# Designing a nanobody against the growth inhibitor PemK

Target, PemK from Rhodospirillales: MEIPAPKVGHVIAYAYVWRQEYAAGQREGAKNRPCAIVLATARDNGGRLIVTVAPITHTPPSDPAAAVEIWPLTKKRLGLDGNRSWVIVDDLNVFTWPGFDLQPVPQRPETCLYGPLPGGLIRQIRAAIARCYPSAALSDRDV

Starting nanobody, numbered sequentially along the chain: DVQLQASGGGSVQAGGSLRLSCVASQNVLLFVALGWYRQVPGSQRERVALIVLGNPSYAGSVEGRFTISRDNAKNSIYLQMNNLKPEDSAVYYCRAHRRRDYWGQGTQVTVSS

This is the structural model for those sequences.
């Protein structure tokens, strides 16, 4: 599997751990899912990047303010299915790239990368994270 | 690890202004959230202003009077505090959040009526 450099706005296949699972002690993702990279920055020059991701789900959100729906055309461009999908913005994972939980894209085992989100959508997602931040969970996947 | 150095506090009359600065020992773009909290003795630290993924937000009590900003080249965040009130008197702490919290040492702001 080829592992590219991470970029904000890229969607990756990742074994995500939800905040309730993490709080209960789970450290391995039960299911691979698409996740949007919302932050990717090196600690030092030449250092490995630290990445923050938000999960994508087909489960309709109970709180619309804690989610951003992905447009059908964007889902098609990424190779995602036709079912409605949301980025959940109050549940985040943080890890050092490339983490052990990076997964091959279904039916494209040569890559972990679905593709980029449009710039407007990633800005919307990042703004929604900021609005939810006081109650958002950031789960450390390196431990 | 990450060190945060806060400065710019002082004494000022009500209606005055102060500018707080916080210098980080690492690239400020590493952090999901950067901001300022304040604390009076006997109380919990309360949020004043945050930048989360580049998006500023404010506590209702300071909105319109305080402005948070970031200078990435200087690894610094700032809090411009205008129209200060005695109720704004507190120790102000800068905070950076990535996986864990990092806190500055605090800088005292005292507003006399």
């Amino acid at each position: 599997m080829e592992i590219p450099a991470p970029k904000v706005g890229h969607v990756i296949a990742y074994a995500y751990v939800w905040r309730q699972e993490y709080a209960a002690g789970q450290r391995e993702g039960a299911k691979n899912r698409p996740c949007a990279i919302v932050l990717a920055t090196a600690r030092d020059n030449g250092g490995r990047l630290i990445v923050t991701v938000a999960p994508i789900t087909h489960t309709p959100p109970s709180d619309p303010a804690a989610a951003v729906e992905i447009w059908p055309l964007t889902k098609k461009r990424l190779g995602l299915d036709g079912n409605r999908s949301w980025v959940i913005v109050d549940d985040l994972n943080v890890f050092t790239w490339p983490g052990f939980d990076l997964q091959p894209v279904p039916q494209r085992p040569e890559t972990c990368l679905y593709g980029p989100l449009p710039g407007g959508l990633i800005r919307q997602i990042r703004a929604a994270i900021a609005r939810c931040y006081p109650s958002a969970a950031l789960s450390d996947r390196d431990v | 690890d990450v060190q945060l150095q806060a400065s710019g506090g002082g004494s000022v009359q009500a209606g005055g202004s102060l500018r707080l600065s916080c210098v980080a020992s690492q690239n400020v773009l590493l952090f999901v959230a950067l901001g300022w909290y304040r604390q009076v003795p006997g109380s919990q630290r309360e949020r004043v202003a945050l930048i989360v993924l580049g998006n500023p937000s404010y506590a209702g009590s300071v909105e319109g009077r305080f402005t948070i900003s970031r200078d990435n080249a200087k690894n610094s965040i700032y809090l411009q505090m205008n129209n200060l009130k005695p109720e704004d008197s507190a120790v102000y702490y800068c905070r950076a959040h990535r996986r864990r919290d990092y806190w500055g040492q605090g800088t005292q702001v005292t507003v006399s009526s």

All structures and binding outcomes here are computed predictions, not laboratory measurements.

## Step 1: Val32Phe

Q: Would Val32Phe be preferred over the parent (the best design so far) for engaging the target?

A: Yes, it is predicted to bind better, and it becomes the parent. Val32, in the nanobody's CDR1 loop, rests against target Thr52 and Leu138. Phenylalanine keeps both and also reaches Leu39, Leu92, Ile129 and Tyr133. The larger ring probably fills a mostly hydrophobic pocket that valine leaves partly empty.

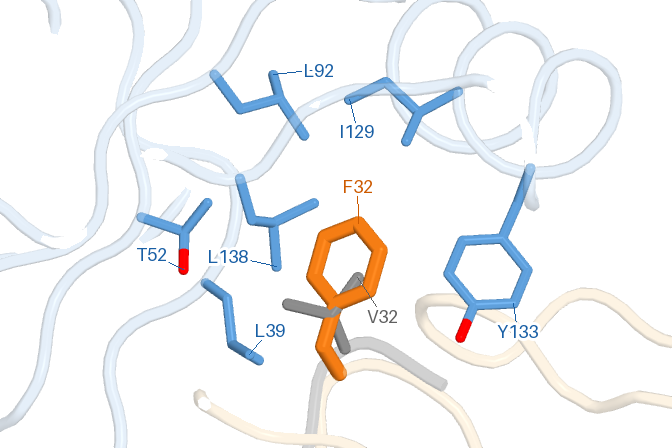
Val32Phe with target Leu39, Thr52, Leu92, Ile129, Tyr133 and Leu138, showing the old side chain in gray, the new in orange and target residues in blue. Only one of the repeated predictions is pictured each time, with dashes for its possible hydrogen bonds; the discussion ignores those that don't recur across predictions.

## Step 2: Leu30His

Q: What does Leu30His do to binding?

A: It strengthens predicted binding and is carried forward. Leu30, in CDR1, lies against Thr41 and Ala42 in a target loop. Histidine preserves these contacts and adds a hydrogen bond to the Ala42 backbone. A polar ring may suit this loop because it can pair with backbone groups, which a leucine side chain cannot.

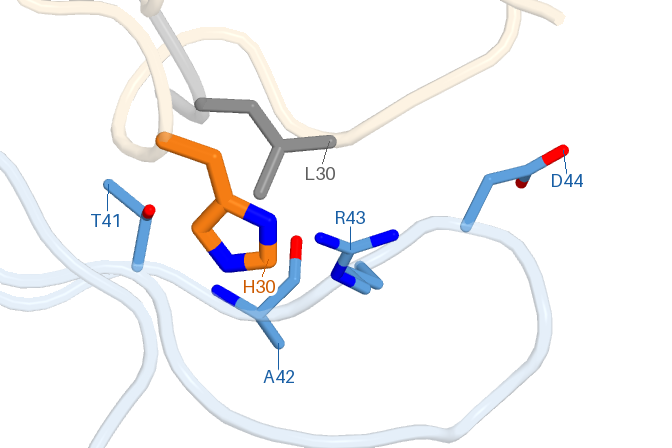
Leu30His with target Thr41, Ala42, Arg43 and Asp44.

## Step 3: Leu53Gln

Q: What verdict would you give Leu53Gln for binding the target?

A: Strongly unfavourable; predicted binding falls sharply, and the parent stays. Leu53, in CDR2, nestles among target Val38, Leu39, Arg126 and Ile129, and forms a backbone hydrogen bond to Arg126. With glutamine, the nanobody cannot be placed reliably on the target. A polar amide is probably a poor replacement for a hydrophobic anchor here.

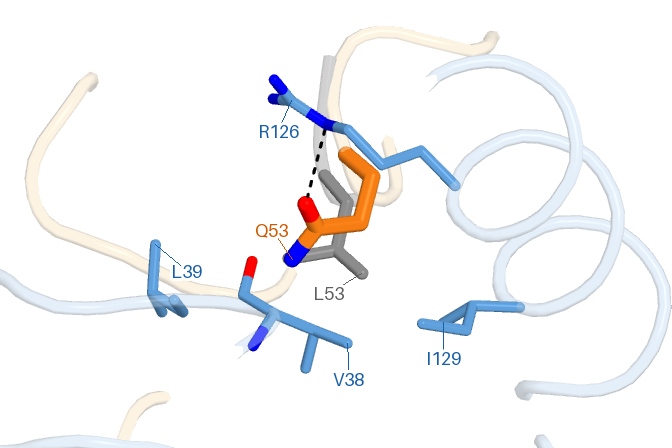
Leu53Gln with target Val38, Leu39, Arg126 and Ile129.

## Step 4: Ser57Thr + His97Thr

Q: Would Ser57Thr + His97Thr engage the target better than the parent?

A: Yes, the prediction improves, and both substitutions are kept. In CDR2, Ser57 has no consistent contact, whereas threonine, with its extra methyl group, meets target Ala130. In CDR3, His97 lies against target Tyr133 and hydrogen-bonds to it, while Thr97 only grazes Tyr133 and Leu138. The nanobody's His30 also loses its hydrogen bond. With more lost than gained, the contacts do not explain the improvement, and neither substitution can be credited alone.

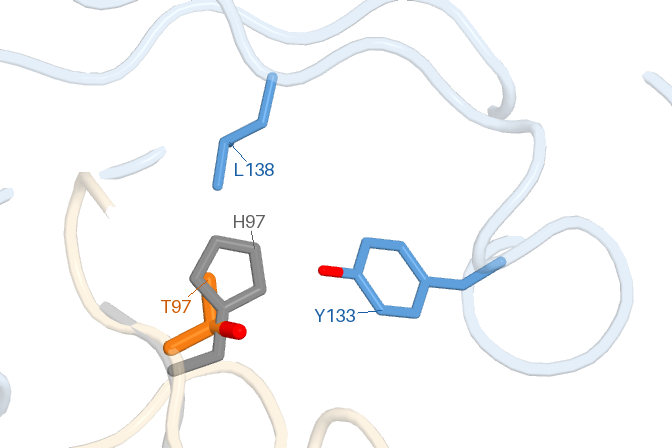
His97Thr with target Tyr133 and Leu138.

## Step 5: Phe32Trp + Arg98His

Q: How does Phe32Trp + Arg98His affect binding?

A: It greatly weakens predicted binding, so both are dropped. Tryptophan retains most of the pocket contacts of Phe32 but loses target Thr52. In CDR3, Arg98 touches target Ala42, Arg43 and Ile50 and hydrogen-bonds to the Arg43 backbone; histidine keeps only Ile50. Tryptophan may be too bulky, histidine too short, or both.

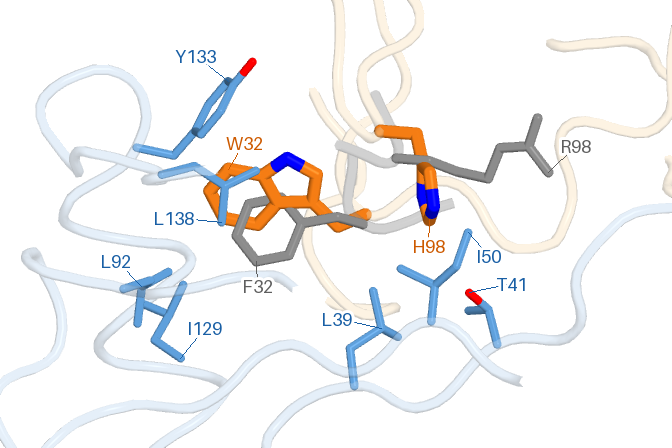
Phe32Trp + Arg98His with target Leu39, Thr41, Ile50, Leu92, Ile129, Tyr133 and Leu138.

## Step 6: Arg98Lys + Asp101Asn

Q: What is your verdict on Arg98Lys + Asp101Asn?

A: Unfavourable; predicted binding goes down, and the parent stands. The nanobody adopts a different pose, with Lys98 away from the Arg43 loop and only brushing target Pro104 and Pro109. Asp101, also in CDR3, makes faint contact with target Tyr133, and asparagine has no steady partner. Positive charge alone may not replace arginine's branched hydrogen-bonding tip, but the second substitution leaves the cause open.

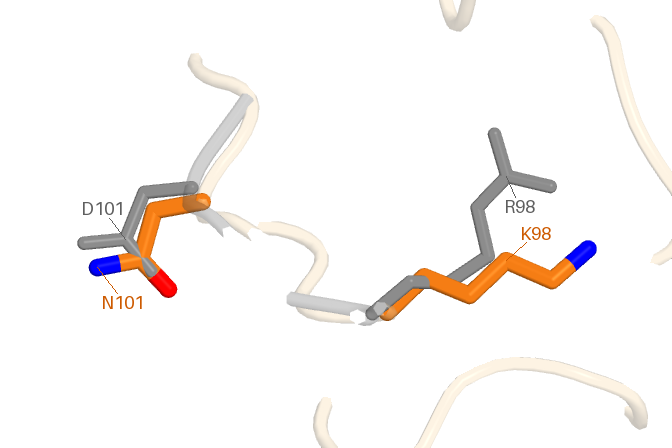
Arg98Lys + Asp101Asn, with the old nanobody laid onto the new pose and no target residue close enough to draw.

## Step 7: Arg99Gly

Q: Would the Arg99Gly variant be preferred over the parent?

A: No, the parent is predicted to bind better and is retained. Arg99, in CDR3, lies along target Ile50 and Val94, hydrogen-bonds to Thr96 and forms salt bridges with Asp140 and Asp142. Glycine has no side chain and merely skims Val94 and Leu138. Losing both the nonpolar contact and the charge pairing probably explains the decline.

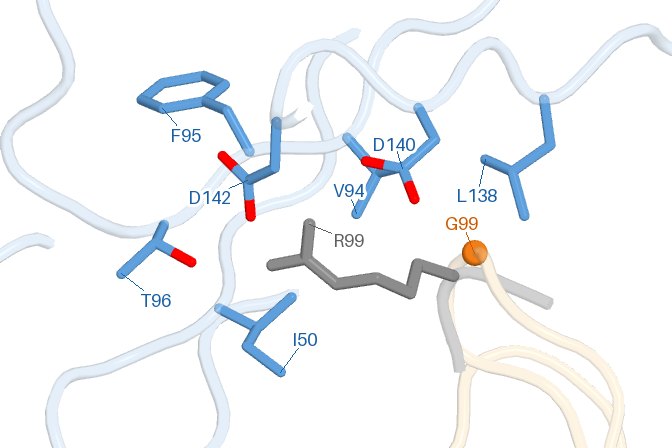
Arg99Gly with target Ile50, Val94, Phe95, Thr96, Leu138, Asp140 and Asp142.

## Step 8: Leu29Ser

Q: What does Leu29Ser do to binding?

A: Nothing notable; predicted binding holds steady, and the parent is unchanged. Leu29, in CDR1, has a backbone hydrogen bond to target Thr41, which serine only grazes. Meanwhile the nanobody's His30 regains contact with Thr41 and its bond to Ala42, and its Gln26 meets target Asp44. These shifts may cancel, and the leucine side chain seems to contribute little.

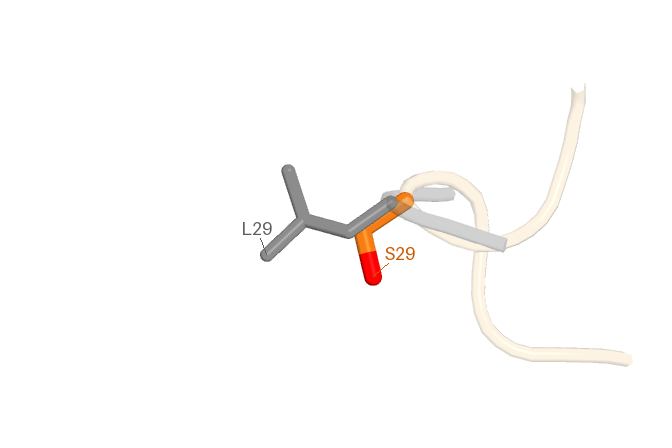
Leu29Ser, with no target residue close enough to draw.

## Step 9: Asn55Asp

Q: What verdict would you give Asn55Asp?

A: Strongly unfavourable; predicted binding drops steeply, so Asn55 stays. This CDR2 residue sits against Ala127 and Ala130 on a target helix, and aspartate hardly reaches either. Nearby, the nanobody's Leu53 loses target Val38 and its bond to Arg126, and its Thr57 loses Ala130. The two side chains are similar in shape, so the likely problem is a negative charge against a nonpolar surface.

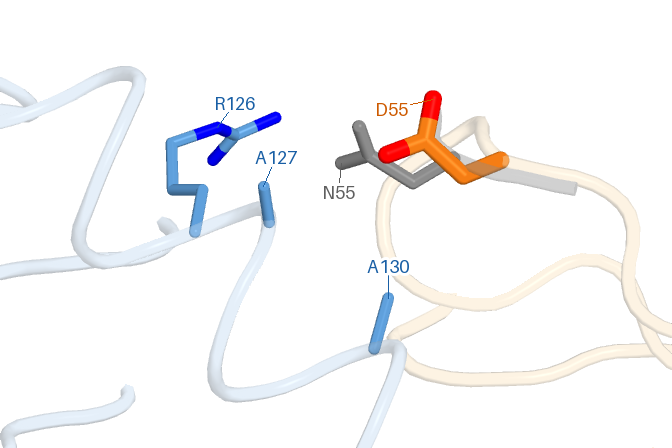
Asn55Asp with target Arg126, Ala127 and Ala130.

## Step 10: Val28Ile + Arg95Lys

Q: Would Val28Ile + Arg95Lys be preferred over the parent?

A: Yes, it is expected to bind better, and it becomes the parent. Neither valine nor isoleucine at CDR1 position 28 makes lasting contact with the target. At CDR3 position 95, lysine hydrogen-bonds to target Tyr133 just as arginine does. The only new contact is between the nanobody's His30 and target Thr41, so the contacts say little about why the pair helps or which member matters.

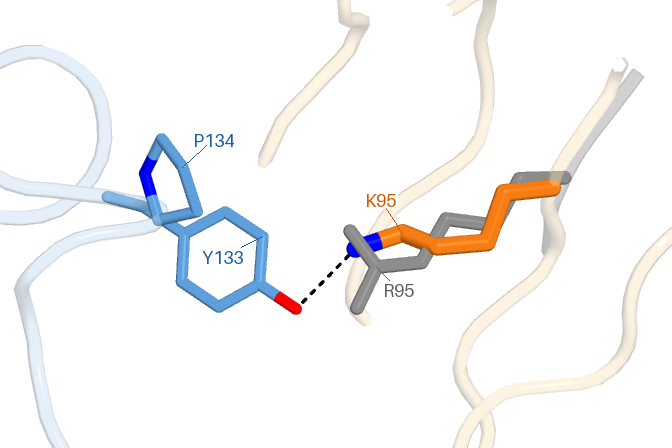
Arg95Lys with target Tyr133 and Pro134.

## Step 11: Thr57His

Q: What happens to binding with Thr57His?

A: It weakens greatly in the prediction, and Thr57 is retained. Both side chains touch target Ala130, and the nanobody's Gln26 even gains a hydrogen bond to target Asp44. The contacts do not account for the loss, though a ring may fit less easily against this helix than a small side chain.

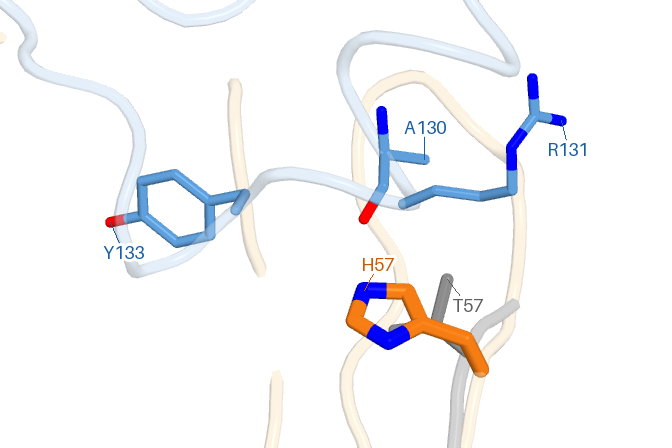
Thr57His with target Ala130, Arg131 and Tyr133.

## Step 12: Ala33Leu + Leu50Asn

Q: How would you judge Ala33Leu + Leu50Asn for binding?

A: Strongly unfavourable; predicted binding falls a long way, and neither is kept. Ala33 in CDR1 and Leu50 in CDR2 both rest against target Tyr133. Leu33 maintains contact, but Asn50 scarcely does, and the nanobody's Lys95 loses its hydrogen bond to the tyrosine. Crowding at 33 or lost hydrophobic contact at 50 could each disturb the fit around this ring.

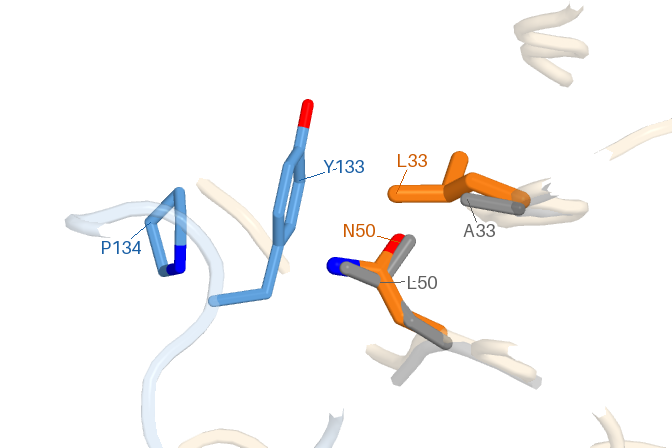
Ala33Leu + Leu50Asn with target Tyr133 and Pro134.

## Step 13: Phe32Val

Q: Would Phe32Val engage the target better than the parent?

A: No, the parent is predicted to bind far better and stays. Valine reaches only target Leu39, giving up Thr52, Leu92, Ile129, Tyr133 and Leu138. The bond from the nanobody's Lys95 to Tyr133 also disappears. This reversal of step 1 suggests that the pocket still needs filling after the other substitutions.

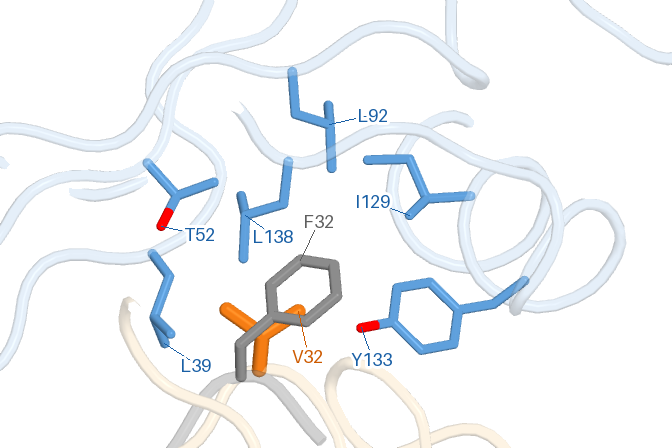
Phe32Val with target Leu39, Thr52, Leu92, Ile129, Tyr133 and Leu138.

## Step 14: Phe32Ile

Q: What does Phe32Ile do to binding?

A: It weakens predicted binding, though less than valine does, and Phe32 remains. Isoleucine makes only glancing contact with target Leu39, Thr52, Leu92, Tyr133 and Leu138, and misses Ile129. The nanobody's Lys95 again loses its hydrogen bond. Hydrophobicity alone appears insufficient without the reach and flat shape of phenylalanine.

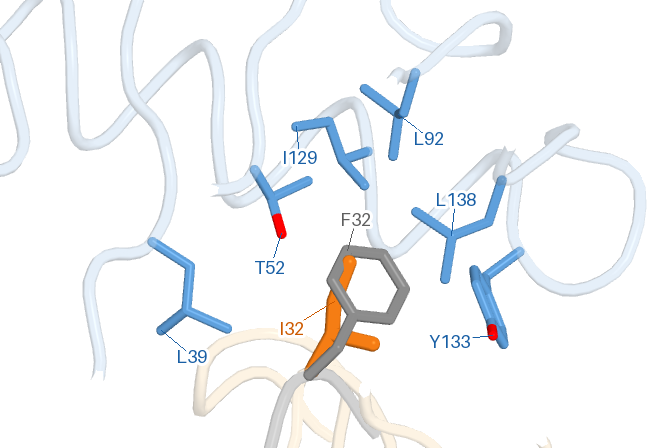
Phe32Ile with target Leu39, Thr52, Leu92, Ile129, Tyr133 and Leu138.

## Step 15: Val52Trp

Q: What verdict would you give Val52Trp?

A: Strongly unfavourable; predicted binding goes down sharply, and the parent is kept. Val52, in CDR2, fits against target Ala130 and Tyr133. With tryptophan, no dependable arrangement of the complex emerges. The double ring is probably too large for the space beside the helix.

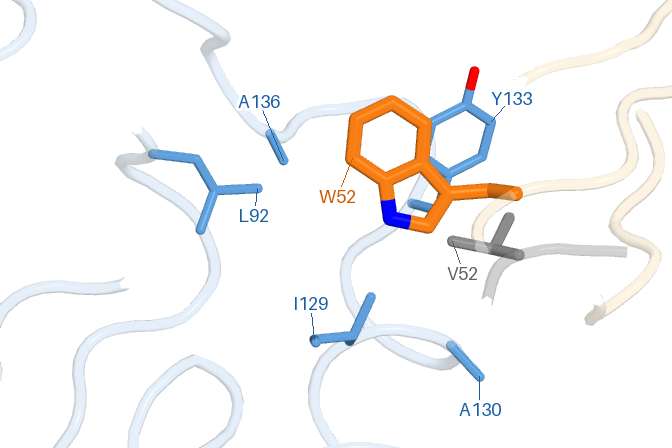
Val52Trp with target Leu92, Ile129, Ala130, Tyr133 and Ala136.

## Step 16: Val52Ile + Arg99Gly

Q: Would Val52Ile + Arg99Gly be preferred over the parent?

A: No, the parent is predicted to bind far better, and both are discarded. Isoleucine keeps valine's contacts with target Ala130 and Tyr133, but the nanobody's Asn55 loses Ala127. Glycine again forfeits the salt bridges and hydrogen bond of Arg99, and the nanobody's Arg98 now lies near the like-charged target Arg43. Arg99Gly alone costs less in step 7, hinting that extra bulk at 52 adds to the loss, although that step uses an earlier parent.

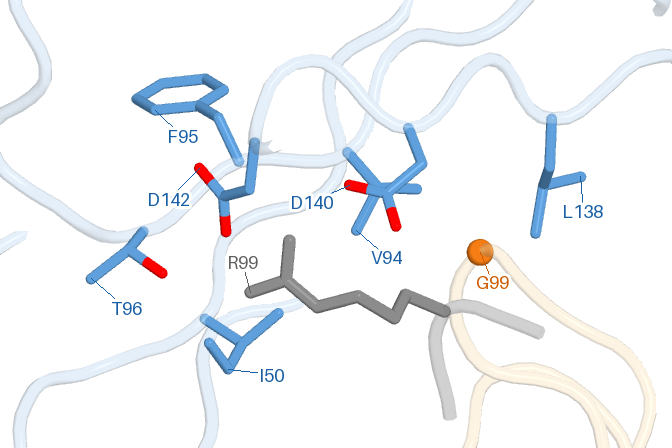
Arg99Gly with target Ile50, Val94, Phe95, Thr96, Leu138, Asp140 and Asp142.

## The final design

The best design comes from step 10 and carries Val28Ile + Leu30His + Val32Phe + Ser57Thr + Arg95Lys + His97Thr. It is predicted to bind far better than the starting nanobody, with a confidently modelled interface.

Final sequence: DVQLQASGGGSVQAGGSLRLSCVASQNILHFFALGWYRQVPGSQRERVALIVLGNPTYAGSVEGRFTISRDNAKNSIYLQMNNLKPEDSAVYYCKATRRRDYWGQGTQVTVSS

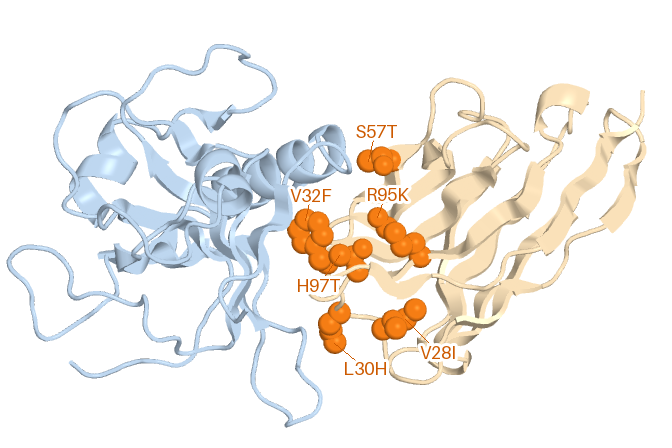
The whole final complex, with the target in pale blue, the nanobody in pale orange and side chains that differ from the start as orange spheres.

## What this target wants from a binder

The predictions favour two hydrophobic anchors. The nanobody's Phe32 fills the pocket of target Leu39, Thr52, Leu92, Ile129, Tyr133 and Leu138, while its Leu53 sits among Val38, Leu39, Arg126 and Ile129. Smaller aliphatic side chains at 32 and glutamine at 53 fare worse.

Along the target helix bearing Ala127 and Ala130, they favour compact, uncharged side chains: Val52, Asn55 and Thr57. Target Tyr133 is enclosed by the nanobody's Ala33, Leu50 and Val52, with hydrogen bonds from its Lys95 and Thr97 in the final model.

At the target's loops, they favour polar partners. The nanobody's His30 ends up hydrogen-bonded to target Thr41, and its Arg99 pairs with Asp140 and Asp142. Its Arg98 bonds to Asn45 and the Arg43 backbone, although replacements at 98 are tested only in pairs.

The predictions argue against large rings at nanobody positions 52 and 57, a negative charge at 55 and removal of the side chain at 99. Tryptophan at 32 and changes at 33 and 50 call for caution, as they lose only in combinations that leave the cause uncertain.